# A nanobody against an RsmG family methyltransferase

The starting nanobody was modelled with all three CDR loops against an RsmG family class I SAM-dependent methyltransferase from Mycoplasmopsis cynos, possibly a single domain of it.

Target: MEKYSKKYELQRLCNENNWDFSLFQKYFDLIEEKNKVMNLTGFSGERLWEEGIFESLIFMLKITENQENKIILDIGAGAGFPSIPYALTRPRNKLVIYEPIQKRVNFLNLVVMNLI

Starting nanobody: QVQLQESGGGLVQAGGSLRLSCAASGRTFFIAAMGWFRQAPGKEREFVAAILWIGGITKYVDSVKGRFTISRDNSKNTVYLEMNSLKPEDTAVYYCGAYVILNIGRLDGQVPDYWGQGTQVTVSS

The predicted pose of the binder on its target:
Amino acid sequence: MEKYSKKYELQRLCNENNWDFSLFQKYFDLIEEKNKVMNLTGFSGERLWEEGIFESLIFMLKITENQENKIILDIGAGAGFPSIPYALTRPRNKLVIYEPIQKRVNFLNLVVMNLI
Amino acid sequence: QVQLQESGGGLVQAGGSLRLSCAASGRTFFIAAMGWFRQAPGKEREFVAAILWIGGITKYVDSVKGRFTISRDNSKNTVYLEMNSLKPEDTAVYYCGAYVILNIGRLDGQVPDYWGQGTQVTVSS
Repeated sequence: MEKYSKKYELQRLCNENNWDFSLFQKYFDLIEEKNKVMNLTGFSGERLWEEGIFESLIFMLKITENQENKIILDIGAGAGFPSIPYALTRPRNKLVIYEPIQKRVNFLNLVVMNLI
Repeated sequence: QVQLQESGGGLVQAGGSLRLSCAASGRTFFIAAMGWFRQAPGKEREFVAAILWIGGITKYVDSVKGRFTISRDNSKNTVYLEMNSLKPEDTAVYYCGAYVILNIGRLDGQVPDYWGQGTQVTVSS
């Protein structure tokens, strides 16, 4: 169990839930690309998969359990944690993001318009 | 992925009223705010009004304050602009805009991510 990477565990979850893992891969790649010039997150590589993406998704799945029609407000999303990993599963919840830093607004807009 | 359709434009006498509507369809999941812009002949498109989807905070350009009211109906993904005491200077094509990720506190300073096709408002003397 603990010997499997969180990337592969996420692939399994995607298969079990009919989520598109390629969207998570594209999001990871975009973070790694933009992080070279913007300091979006301190996570990279395996820690980005585990602590950025996977843990965000698990957290959001827990807090949204049985809350399918609620609106989620995310203030100060940064690189998109925790809300973007959840949004990639195409939930029924409406997700509203307010972000005070323009460069991060631009990054998040790029993610949403290309992957969501 | 988001389509915006304006309606309600037309010809009206100075002092009259019009109500514009803008319905959003498609992938409206991430819309954080909607607003209205206008473009008079020979001029650049200018901000008129906007409303946050959560909290309902509004912003208006000074020239329309007290005359125009922006509102929304969340169940219809629709925003409205109620225009009263219309002046010839309000003549323009009015465009609906939608914001996906919003810079909080700068509602009038951000360019919308999606635009409608526009609806003509003409105010005669």

Numbering is sequential along each chain, with no antibody scheme. CDR1 and CDR3 made backbone hydrogen bonds along the target's K94–E99 stretch, mostly a strand, and also touched the helix carrying V105 and V112. CDR2 lay against target V96 and Y98. All structures and effects described here were computed, not measured.

## CDR3 between strand and helix

The first step combined I31V in CDR1 with N103W and Y114M in CDR3, and ranked worse than the parent sequence. Binder I31 had made a backbone hydrogen bond to target K94, N103 a hydrogen bond to target Q102, and Y114 a contact with target M113. The variant had no reliable pose, leaving the cause unclear.

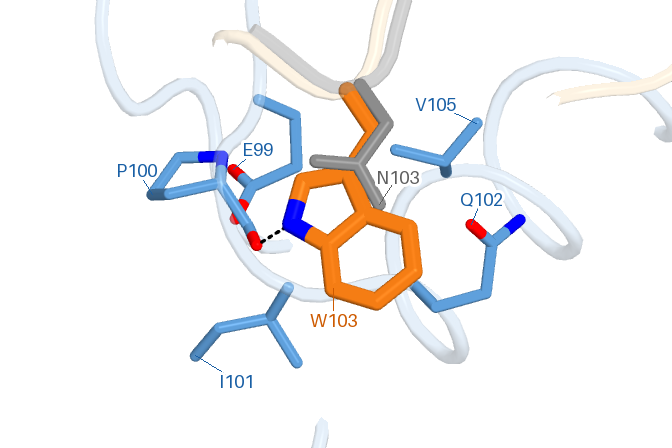
N103W near target P100, Q102 and V105, with the old side chain gray, the new one orange and target residues blue. Throughout, dashed lines are the polar contacts of just the one model drawn; some don't hold up in repeat predictions, and the text doesn't count them.

I101N alone also ranked worse. Binder I101 had nestled among target I97, V105, L108 and N109, and no convincing pose remained without it. A polar amide probably suits this largely hydrophobic patch poorly.

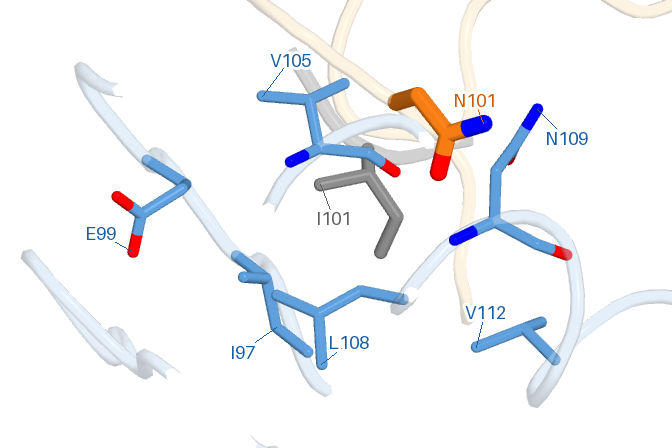
I101N, overlaid on the earlier pose, with target I97, V105, L108 and N109.

Pairing I101V with L102V improved predicted binding, and both entered the parent sequence. Binder V101 kept isoleucine's packing partners and added a backbone hydrogen bond to target N109. Binder V102 still touched target Y98 and bonded to the backbone of I97 and E99. Valine favors extended backbones, which may help here, though neither substitution was isolated.

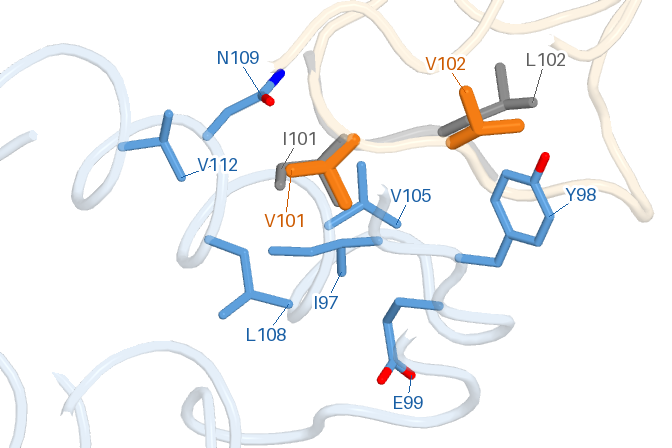
I101V and L102V beside target I97, Y98, V105 and N109.

## The loops around target Y98

I54V in CDR2 with I104P in CDR3 ranked better, and both were kept. Binder V54 exchanged target I71 for L73 while retaining V96 and its backbone hydrogen bond to Y98. Binder P104 leaned on target Y98 as isoleucine had, although neighboring N103 lost its bond to target Q102. Proline may have steadied the loop, but the contacts offer no clear explanation.

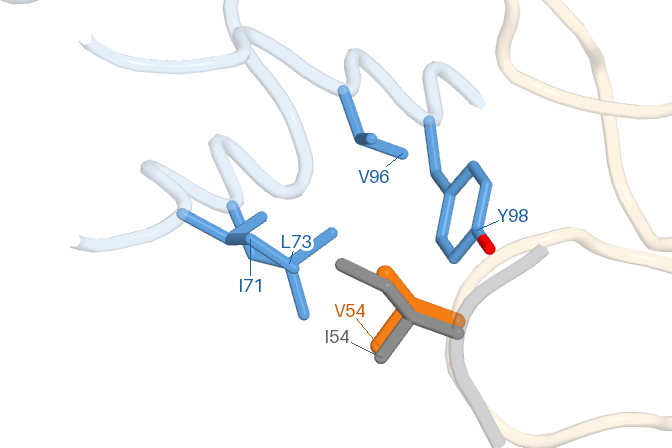
I54V among target I71, L73, V96 and Y98.

T28G with N103L was predicted to be severely damaging. Glycine lost T28's backbone hydrogen bond to target K94, and binder R27 and F29 lost hydrogen bonds too, suggesting that CDR1 had shifted. Leucine rested against target P100 and Q102 but could not replace asparagine's bond to the P100 backbone. Either loop could have been responsible.

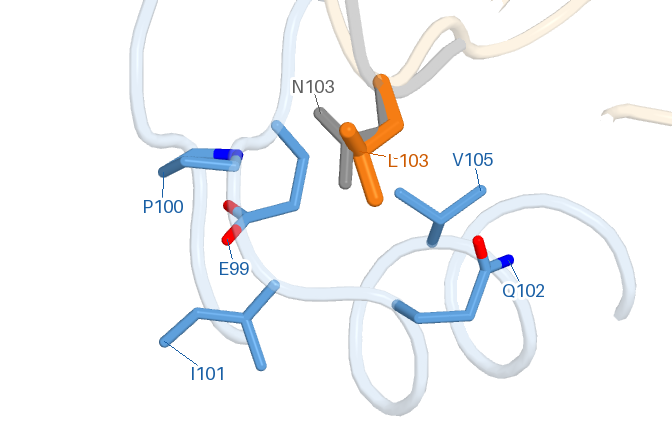
N103L near target P100, Q102 and V105.

V101P with R106S ranked far worse and yielded no dependable pose. Binder R106 had only grazed target Q102, whereas V101 was closely packed and bonded through its backbone to target N109. Proline lacks a backbone NH and restricts the chain, making it the likelier cause.

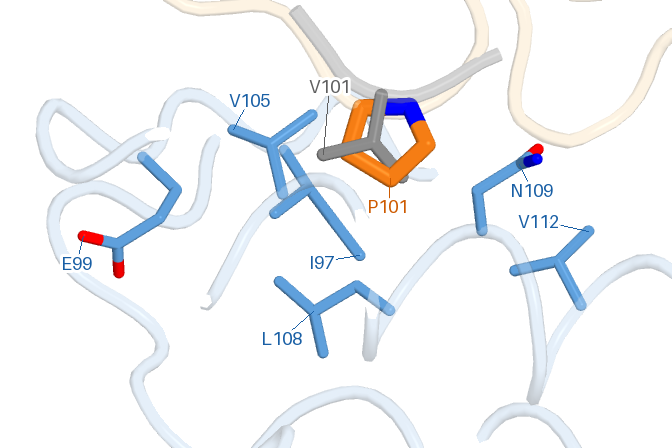
V101P beside target I97, V105, L108 and N109.

Predicted binding was reduced by V54A alone. Alanine kept the backbone hydrogen bond to target Y98 and touched L73 and Y98, but lost V96. A methyl group was probably too small to cover this nonpolar surface.

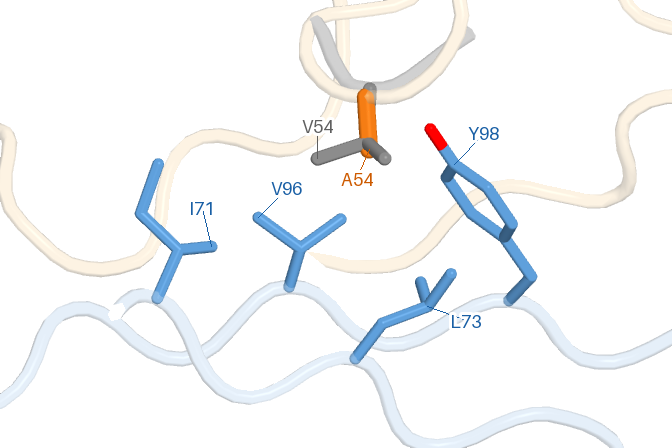
V54A with target L73, V96 and Y98.

## Along the helix and the strand edge

V101D with Y114R greatly reduced predicted binding, leaving no trustworthy pose. Charges replaced a valine in the hydrophobic patch and a tyrosine lying against target M113. Burying aspartate would be costly, consistent with I101N, though arginine may have contributed.

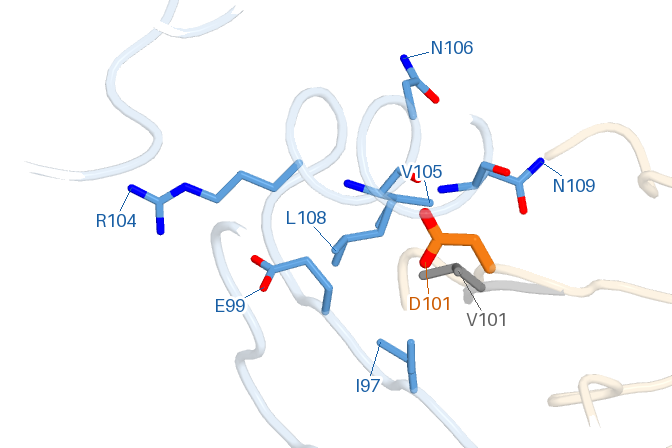
V101D, overlaid on the earlier pose, near target I97, V105, L108 and N109.

V102L with D113G left predicted binding essentially unchanged and was not adopted. Leucine kept its contacts with target Y98 and E99 but lost the backbone bond to I97. Glycine gave up aspartate's bond to target N109 and only brushed M113. Binder A32 gained a backbone bond to target Y98, perhaps compensating.

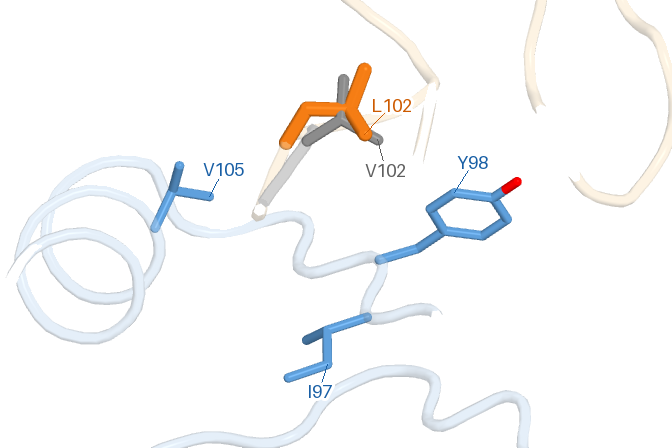
V102L beside target I97, Y98 and V105.

F29Y with A32F ranked far worse. Binder F29 had touched target I116 and paired with the L95 backbone, while A32 sat against target Y98. A ring replacing that small alanine may have crowded the strand, but without a credible pose the added tyrosine hydroxyl could not be excluded.

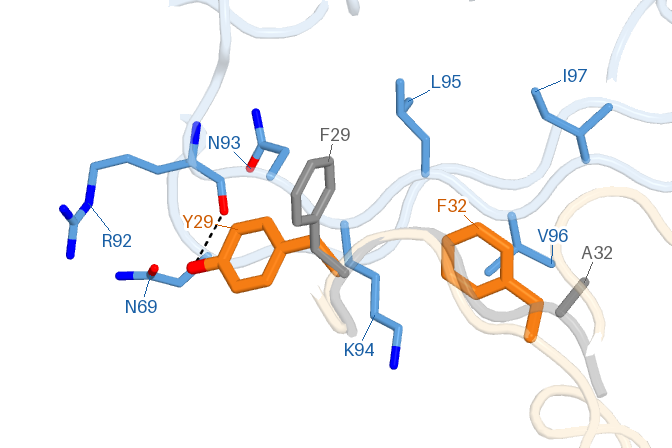
F29Y and A32F along target K94, L95, V96 and I97.

The combination of F29M, I57G and D113G was predicted to be advantageous, and all three joined the parent sequence. Methionine preserved the backbone pairing with target L95, and neighboring binder F30 gained contacts with target A87 and L95. Position 57 had no consistent contact before or after, and G113 again gave up the bond to target N109. A flexible methionine may have let CDR1 settle, though the credit cannot be divided.

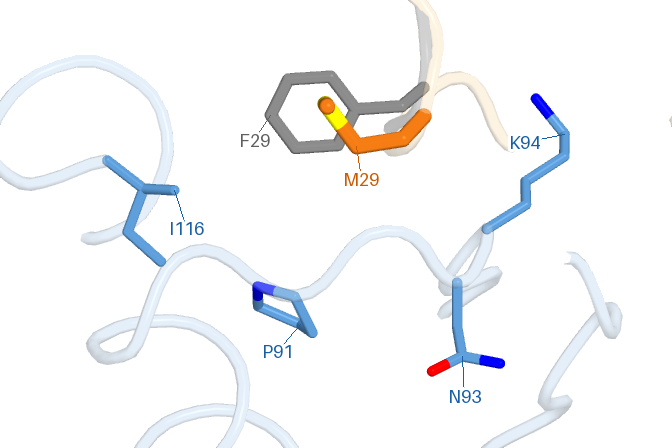
F29M near target P91, N93, K94 and I116.

T28R with P104A was predicted to be tolerated, bringing no gain, so the parent sequence stood. Arginine lost the backbone bond to target K94 and scarcely reached it, while alanine still met target Y98. Binder F30 gained target I84, possibly offsetting the loss.

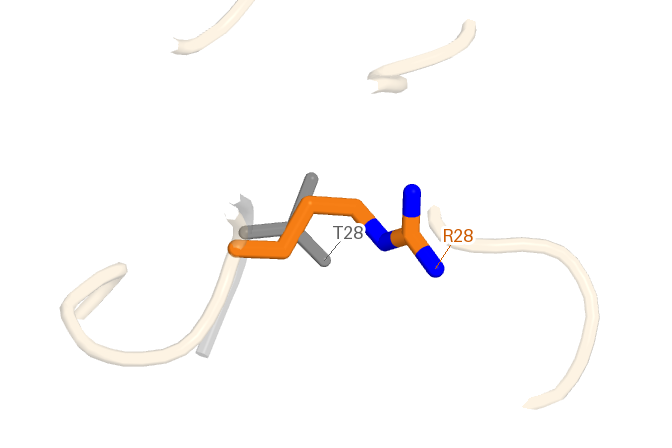
T28R, with no target residue near enough to be drawn.

## The surface around target V112

V100P alone ranked far better and was carried forward. Proline touched target V112 and M113 just as valine had. Elsewhere, binder Q1 gained a hydrogen bond to the target M113 backbone, T28 another to target K94, and M29 a contact with target R90, while V54 lost target L73. With local partners unchanged, the ring plausibly helped by holding CDR3 in a favorable shape.

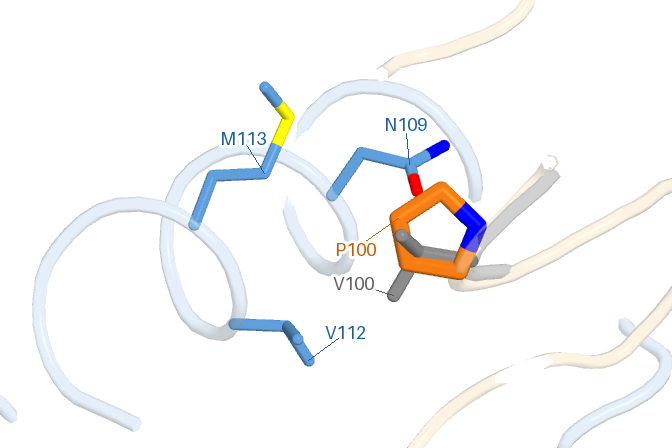
V100P beside target N109, V112 and M113.

F30S with V102L ranked worse. Binder F30 had spanned target I84, A87, L95, I97, V112 and I116, whereas serine reached only V112. Leucine again lost the backbone bond to target I97. Since V102L had been tolerated in another pairing, losing the aromatic ring was probably the greater cost.

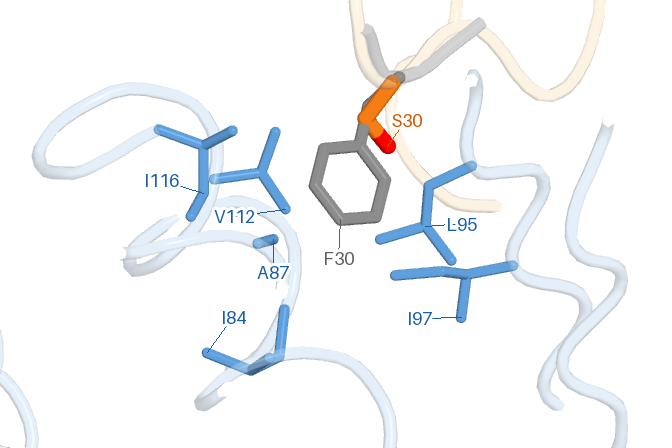
F30S among target I84, A87, L95, I97, V112 and I116.

P100L reduced predicted binding. Leucine still met target V112 and M113, but binder Q110 lost target Q102 and Y114 lost target M113. Both valine and leucine thus trailed proline, pointing to backbone shape over side-chain bulk.

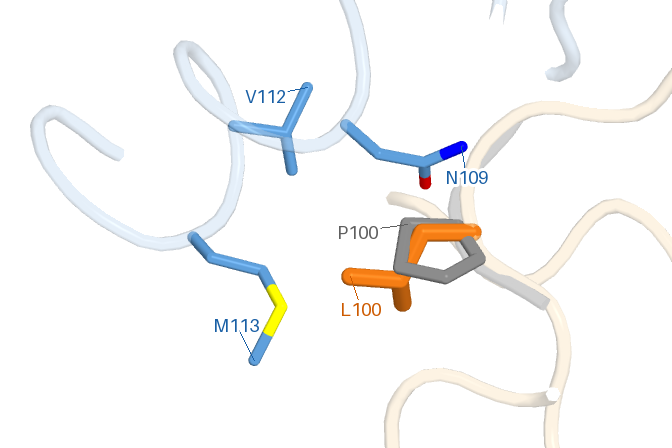
P100L beside target N109, V112 and M113.

## What the target wants

The best design came from the V100P step and also carried F29M, I54V, I57G, I101V, L102V, I104P and D113G. It ranked far better than the start, with a confidently predicted interface.

Final nanobody: QVQLQESGGGLVQAGGSLRLSCAASGRTMFIAAMGWFRQAPGKEREFVAAILWVGGGTKYVDSVKGRFTISRDNSKNTVYLEMNSLKPEDTAVYYCGAYPVVNPGRLDGQVPGYWGQGTQVTVSS

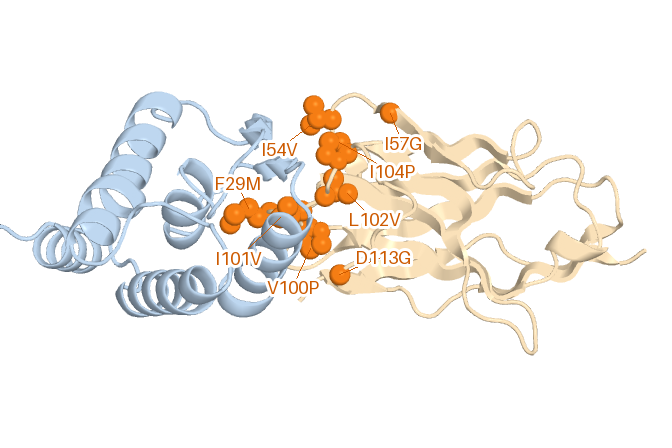
The final complex, with the target pale blue, the binder pale orange and side chains differing from the start as orange spheres.

The predictions favor a binder that pairs its backbone with target L95, I97 and E99, through positions 29 and 102, and covers the adjoining hydrophobic surface. The preferred side chains were methionine at 29, a large aromatic at 30 between strand and helices, proline at 100 against target V112 and M113, and valines at 101 and 102. Target Y98 was best surrounded by compact nonpolar residues at binder 32 and 104, with valine at 54 also reaching target V96.

The predictions argue against asparagine at 101, alanine at 54 and leucine at 100. Less certainly, because these came in combinations, they disfavor charge or proline at 101, serine at 30, bulk at 32, and large hydrophobic replacements for binder N103.